# Side chains at the interface of a minibinder and a bacterial deaminase

The target is a bacterial 2-iminobutanoate/2-iminopropanoate deaminase.

Target sequence: MTRVVEPTVAEPPRRDMFSNARIVGGQFFLSGMHAGGPSGPGAAADTHAQAVEAFRRMRALTEACGATVDDIVVLRIYLTDIDDRSAVGRARSAVFSGDFPCSTLVEVSALVEPGLTVEVEAQGFLPTADHPGRPFTAQ

Starting minibinder sequence: EYYEYEVNIFAFDEDGNQLPFAYLPDDAVLIKTYTKGNSTYRVYEAKDKDGDIVYEVIEYRRIR

Structure prediction before any mutation:
């Protein structure tokens, strides 16, 4: 017996204004990830907790593109308070265990939702060996 | 030569209501793949923190 979910899931709504990721010429480009939205830790969470969720979302999207965090080449981190950089660093260290990407970390005046304190943006290259340019061949 | 793709992740509860955010937990299980138009969809079944079933759908839309 098939649940009704499949027809609804088969036609997801079109995203407006941006993609979660783009794959172009063997490269992947991720939209910035943060801890916002109704189900995220948002304004109630400290910066470390927000960074943990932001990096989790970044990793999930990287894997959806057919890559791993080890394939990330450039990482850009935007903070609303530069004194939070060590809290973000702890979250970053839990995600990256090999060669770390190039990194820029800067203070900005605000992020998209009130109470957000950190956003992370990543880009890199898909594995070249045996990758046909079609993301769904990954496990 | 490489194709260009837009990649998006969506999430749904077991009743088919779209959830505000997509999550792809490490234990998600691929249950279906299909193509419609210029998009390929991979449908994963996972559980949320309360043990309820969620479906996460990755759309791969070929652009060029």
């Amino acid at each position: 017996m098939t649940r009704v979910v499949e027809p609804t899931v088969a036609e997801p709504p079109r995203r407006d204004m941006f993609s979660n990721a783009r794959i172009v010429g063997g490269q992947f480009f991720l939209s910035g990830m943060h801890a916002g939205g109704p189900s995220g830790p948002g304004a109630a969470a400290d910066t470390h907790a927000q960074a943990v969720e932001a990096f989790r979302r970044m990793r999930a999207l990287t894997e959806a593109c057919g890559a791993t965090v080890d394939d990330i080449v450039v990482l850009r981190i935007y903070l609303t308070d530069i004194d939070d950089r060590s809290a973000v660093g702890r979250a970053r260290s839990a995600v990256f265990s090999g060669d770390f990407p190039c990194s820029t970390l800067v203070e900005v005046s605000a992020l998209v939702e009130p109470g957000l304190t950190v956003e992370v943006e990543a880009q890199g290259f898909l594995p070249t060996a045996d990758h046909p340019g079609r993301p769904f061949t990954a496990q | 030569e490489y194709y260009e793709y837009e990649v998006n992740i969506f999430a749904f509860d077991e009743d088919g209501n779209q959830l505000p955010f997509a999550y792809l937990p490490d234990d998600a299980v691929l249950i279906k793949t299909y193509t419609k138009g210029n998009s390929t969809y991979r449908v994963y079944e996972a559980k949320d923190k309360d043990g309820d079933i969620v479906y996460e759908v990755i759309e791969y839309r070929r652009i060029r």

All structures and binding outcomes described here are computed, and none is measured.

## The binder's strands and long loop

Round 1 combines N8S and D26E. N8, on the binder's first strand, lies against target R15 and hydrogen bonds to it and to the backbone of target N20, while the loop residue D26 has no lasting contact. The pair is predicted to make the design bind no differently, so the parent sequence, meaning the best design so far, stays the same. S8 only grazes its old partners, but E26 reaches target R56 and binder E59 forms a salt bridge with target R15. Gains and losses may cancel.

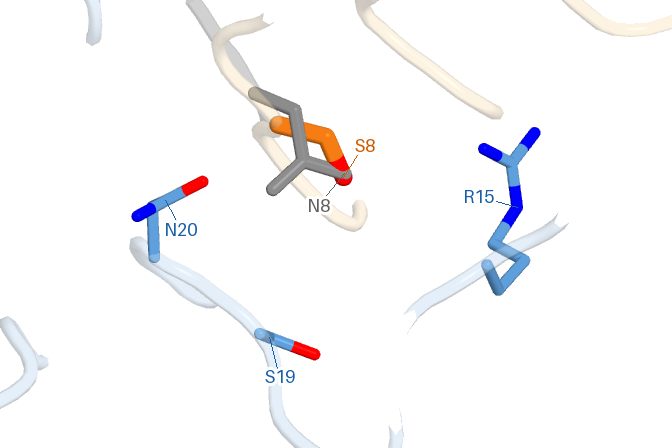
N8S near target R15, S19 and N20, with the old side chain in gray, the new one in orange and target residues in blue. These views use one predicted model apiece and draw its polar contacts as dashes; the description keeps to bonds found in a majority of the models.

Round 2 introduces E59K on the binder's fourth strand, where the glutamate has no steady partner. Under this substitution, predicted binding is better, and the variant becomes the parent sequence. K59 forms a salt bridge with target E11, although the bridge from binder K32 to target E6 disappears. Placing a positive charge near the acidic E11 probably accounts for the gain.

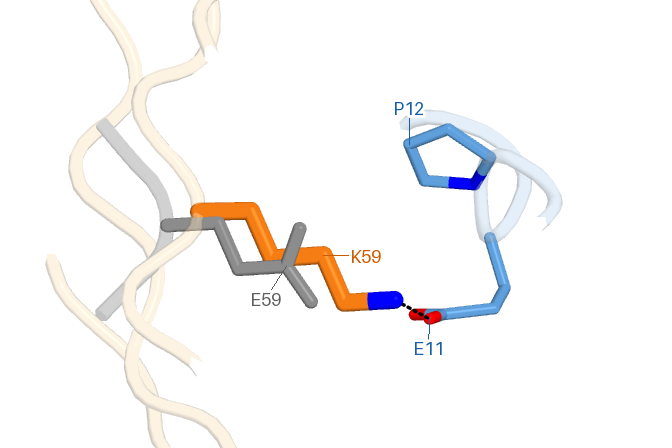
E59K beside target E11 and P12.

Round 3 pairs Y60I with R61K on the same strand. Y60 rests on target A64 and F136 and hydrogen bonds to the A64 backbone; R61 sits against the like charge of target R14. Once both are introduced, the modelled interaction persists essentially unaltered, and neither is kept. I60 just brushes A64, K61 has no regular contact, and binder N8 and I9 lose their hydrogen bonds to target R15. Relief of charge repulsion may offset these losses.

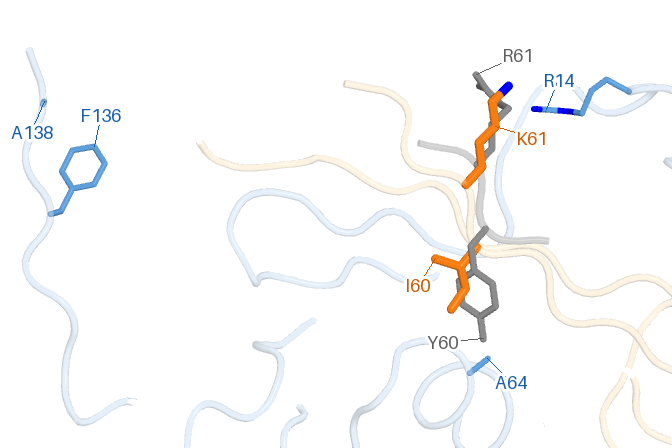
Y60I and R61K with target R14, A64, F136 and A138.

Round 4 tests P20V and I58A. The loop residue P20 lightly touches target P38, and I58, on the fourth strand, leans on target A64. The resulting binder is predicted to be on par with the parent sequence, which is retained. Neither new side chain holds a contact, suggesting that the original ones contribute little here.

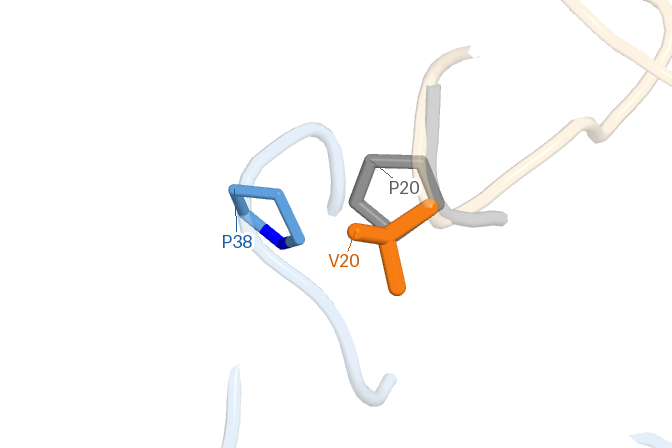
P20V next to target P38.

## The first strand and its target partners

Round 5 combines V7N and E45R. Binder V7 makes backbone hydrogen bonds with target N20 and A21 and packs against A21 and I23, whereas E45, on the third strand, has no stable contact. The substitutions make the design bind far worse in the prediction and are discarded. No reliable pose emerges. A polar amide in a hydrophobic site beside the paired strands is a plausible cause, but V7N is not tested alone.

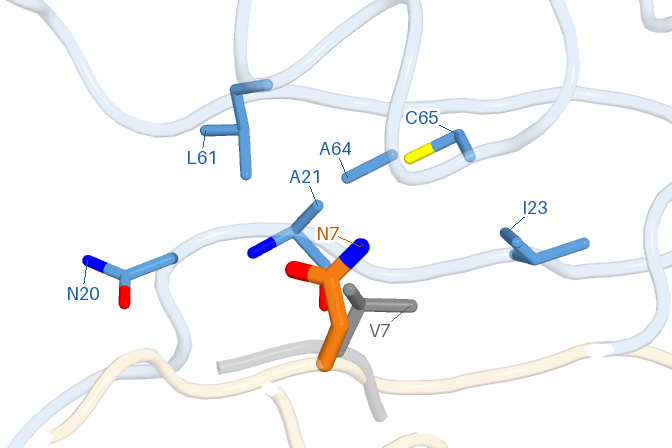
V7N superposed on the earlier pose, among target N20, A21, I23, L61, A64 and C65.

Round 6 makes the single substitution N8E, replacing the asparagine that bonds to target R15 and N20. Under N8E, computed binding is worse, and the asparagine stays. E8 instead forms a salt bridge with target R14, and the backbone of binder I9 loses its bond to R15. That bond also disappears without penalty in round 3, so it is an incomplete explanation. Since serine is tolerated in round 1, the site may suit a short, neutral side chain better than a longer, charged one.

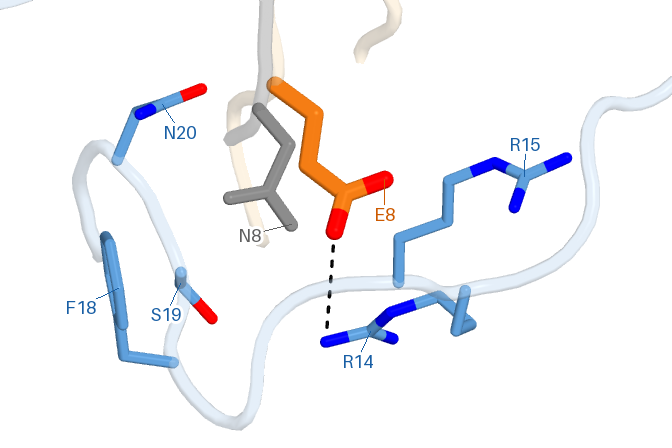
N8E with target R14, R15, F18, S19 and N20.

Round 7 introduces F10G where the binder's phenylalanine lies against target P12. Once the ring is removed, the predicted interaction weakens sharply, and the substitution is dropped. The model cannot place the variant with confidence. Aromatic rings pack well on proline, and glycine probably both forfeits that packing and loosens the strand.

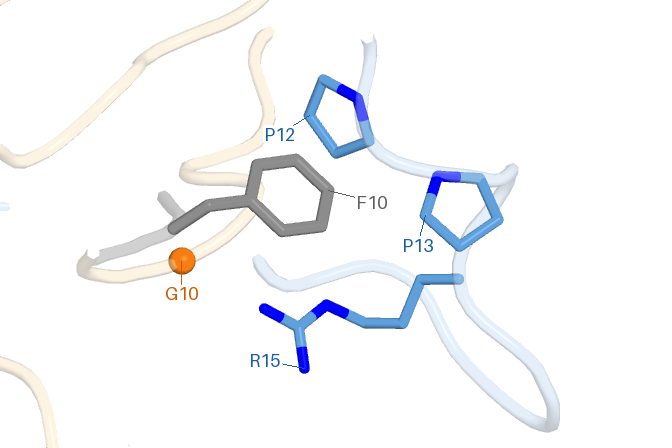
F10G superposed on the earlier pose, near target P12, P13 and R15.

## The target's helix and the rim of the interface

Round 8 tests L24I in the binder's long loop. L24 contacts A60 on the target's helix and makes a backbone hydrogen bond to target R56. The variant is predicted to bind about as well as the parent sequence and is not adopted. I24 only skims A60, while binder K32 regains its salt bridge with target E6. The position appears to tolerate a differently branched hydrophobic residue.

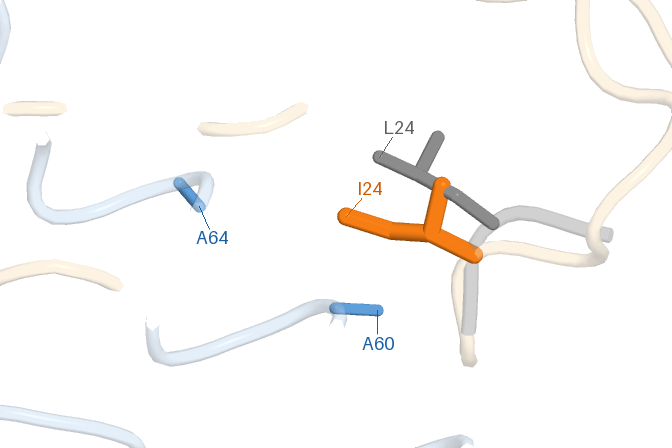
L24I facing target A60 and A64.

Round 9 combines E6Y and K36Q. Binder E6, on the first strand, rests against and hydrogen bonds to target S19; K36, on the second, has marginal contact with target E11. Together the substitutions are predicted to make the design bind far worse, and both are rejected. No dependable pose is found. Tyrosine may be too bulky beside S19, or the loss of positive charge near E11 may matter, but the effects cannot be separated.

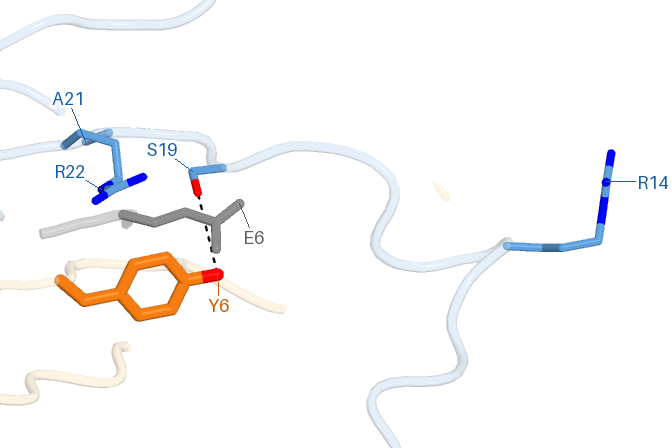
E6Y with target R14, S19, A21 and R22.

Round 10 pairs Y23D with I58H. The binder's loop residue Y23 lies along target R57, and I58 touches target A64. Under these substitutions, modelled binding is much worse, and the parent sequence stands. The complex has no convincing arrangement. Because shortening I58 is tolerated in round 4, suspicion falls on the lost tyrosine ring, although a bulky, polar histidine could do harm of its own.

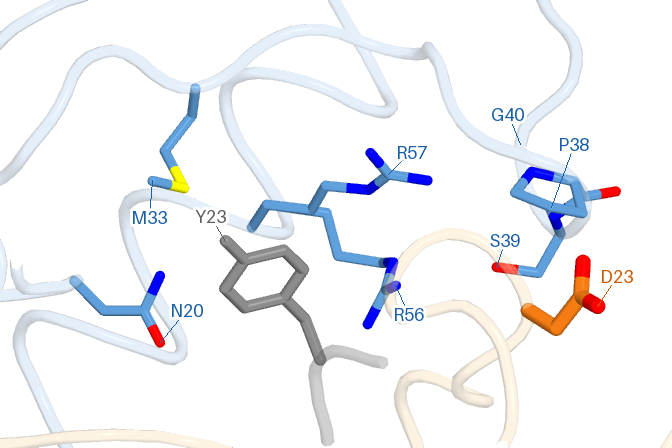
Y23D superposed on the earlier pose, with target M33, P38, S39, R56 and R57.

Round 11 introduces Y60D alone, replacing the binder tyrosine that contacts target A64 and F136. Once it is introduced, the computed interaction strengthens, and this variant becomes the parent sequence. D60 forms a salt bridge with target R134 and the pose shifts. Binder V7 gains contact with target C65 but loses its packing on A21 and its backbone bond to N20, and the bridge between binder K32 and target E6 returns. Isoleucine at position 60 brings no gain in round 3, so the benefit probably comes from the new charge pair and the resettled pose more than from removing the ring.

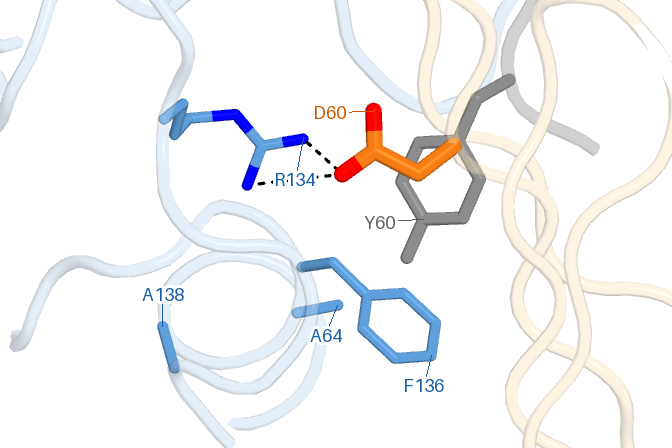
Y60D near target A64, R134, F136 and A138.

Round 12 tests I9S on the first strand. Binder I9 packs against target L61 and hydrogen bonds through its backbone to target N20. The variant is predicted to be a far poorer binder than the parent sequence and is set aside. S9 keeps the backbone bond and adds one to target R15, but no longer reaches L61. Binder F21 also loses target P38, and D26 its salt bridge with target R56. Backbone bonding apparently cannot replace hydrophobic packing at this site.

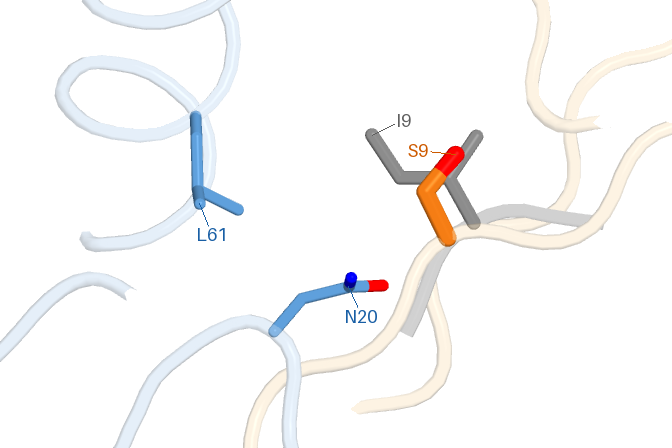
I9S with target N20 and L61.

## The target's loops and neighbouring surfaces

Round 13 applies K59E, exchanging the binder lysine that pairs with target E11 for the original glutamate. The reversal is predicted to make the design bind worse, so K59 is retained. E59 finds no steady partner, and the pose moves. Together with round 2, this supports a preference for positive charge here, with or without D60.

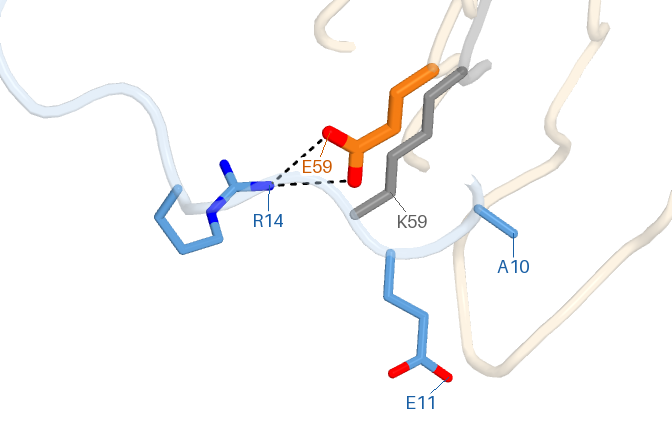
K59E beside target A10, E11 and R14.

Round 14 combines F10R and Y23K. Binder F10 packs against target P12, while Y23 contacts target S39 and R57 and makes a backbone hydrogen bond to R56. Under the pair, predicted binding is far worse, and neither is carried forward. The model settles on no trustworthy pose. Each substitution trades a ring for a flexible cation near target arginines, so either could be responsible.

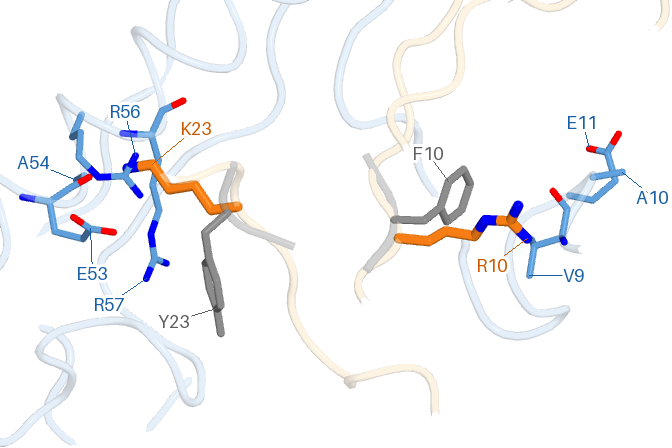
F10R and Y23K superposed on the earlier pose, with target V9, E11, E53, R56 and R57.

Round 15 introduces Y55K and D60P on the binder's fourth strand. Y55 rests on target V5, and D60 forms the salt bridge with target R134. Once both are in place, the modelled interaction weakens greatly, and they are discarded. The binder's placement becomes uncertain. Proline cannot supply the salt bridge and tends to distort a strand, while lysine offers a poorer surface for valine; their separate shares are unknown.

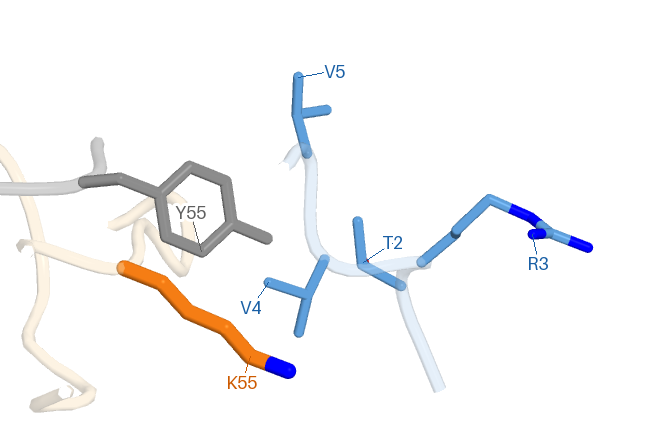
Y55K superposed on the earlier pose, near target T2, R3, V4 and V5.

Round 16 tests Y23K by itself, replacing the binder tyrosine that contacts target S39, R56 and R57. The variant is predicted to be a much poorer binder than the parent sequence, and Y23 stays. The pose shifts and K23 lies against target A60 instead, while binder F21 loses target G37 and P38 and binder Q18 loses target P13. This substitution alone could therefore account for round 14. As aspartate also accompanies a large loss in round 10, the ring probably matters more than the sign of the replacing charge.

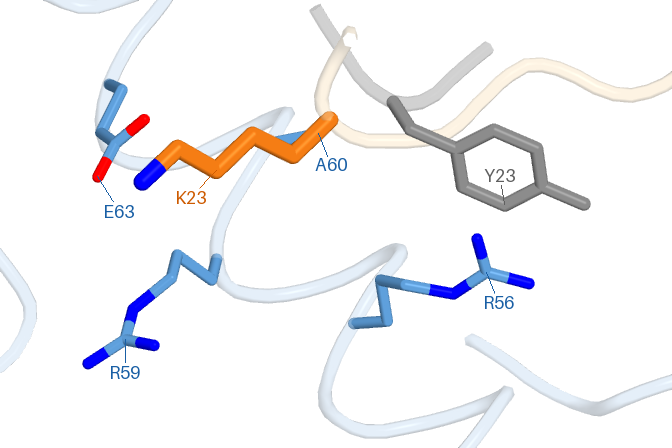
Y23K with the old binder superposed on the new pose, near target R56, R59, A60 and E63.

Round 17 introduces Q18I in the binder's long loop, where glutamine touches target P13. The substitution makes the design bind worse in the model and is not kept. I18 still contacts P13, and in the shifted pose binder V7 regains its backbone bond to target N20 and binder P20 meets target P38. These contacts do not explain the decline.

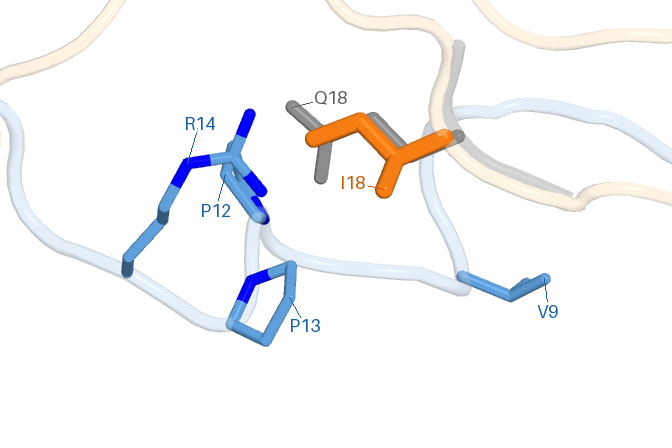
Q18I with target V9, P12, P13 and R14.

Round 18 pairs Y2T with F21V. Binder Y2 lies against target V24 and G25, and F21 against target G37 and P38. Under these substitutions, predicted binding is better, and both enter the parent sequence. T2 has no persistent contact, and V21 only grazes target R15 and S39. The pose shifts, however, so that binder P20 packs against target P38 and bonds through its backbone to S39, while the backbone of binder A22 bonds to target R56. The salt bridges from binder D26 to target R56 and from binder K32 to target E6 are lost. A smaller residue at position 21 may let the loop settle closer, but neither substitution can be credited alone.

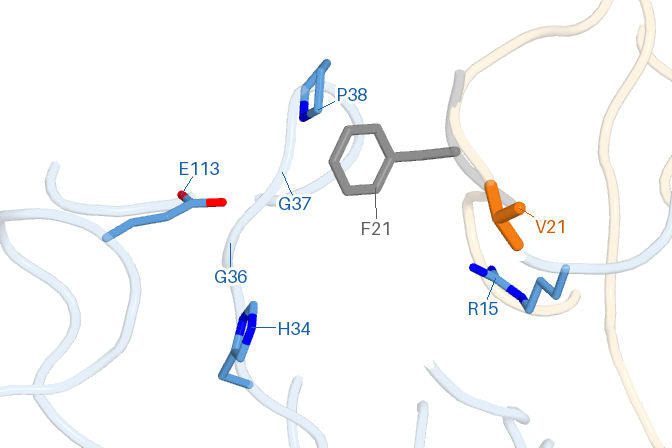
F21V near target R15, H34, G36, G37, P38 and E113.

## The interface as a whole

The best design overall comes from round 18 and carries Y2T, F21V, E59K and Y60D. It is predicted to bind far better than the starting design, with a confidently modelled interface.

Final sequence: ETYEYEVNIFAFDEDGNQLPVAYLPDDAVLIKTYTKGNSTYRVYEAKDKDGDIVYEVIKDRRIR

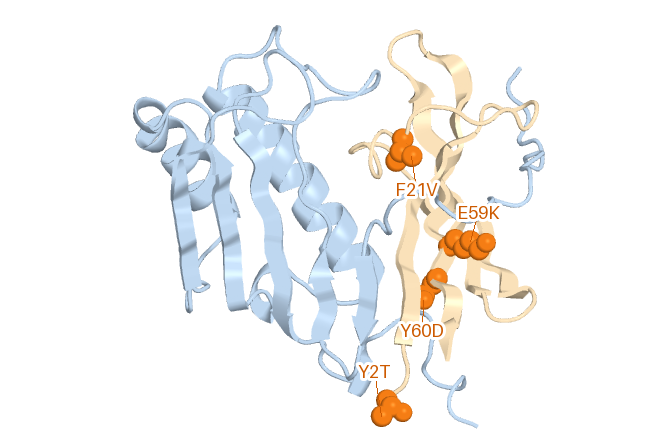
The final complex, with the target in pale blue, the binder in pale orange and side chains that differ from the start as orange spheres.

The predictions favor a binder whose first strand pairs with the target's backbone from N20 to I23. Along that strand they favor a hydrophobic I9 against target L61 and an aromatic F10 over target P12 and P13. In the long loop they favor the ring of Y23, which finally lies against target M33, R57 and L61, with nearby backbone groups bonding to target S39 and R56. Binder V7, now against target A64 and C65, and binder E6, beside target S19, also seem worth preserving, though both are changed only in pairs.

On the fourth strand, the predictions favor lysine at position 59 and aspartate at 60. These first form salt bridges with target E11 and R134, but in the final pose K59 bonds to the backbone of target P12 and D60 has no steady contact, so their benefit may not rest on fixed ion pairs. Smaller residues at binder positions 2 and 21 are favored together, and positions 20, 24 and 58 tolerate the aliphatic replacements tried.

The models argue against serine at binder position 9, glycine at 10, a charged residue at 23, glutamate at 8 or 59, and isoleucine at 18. They also warn against counting on a new salt bridge or hydrogen bond when it comes at the expense of a side chain that already fits the target.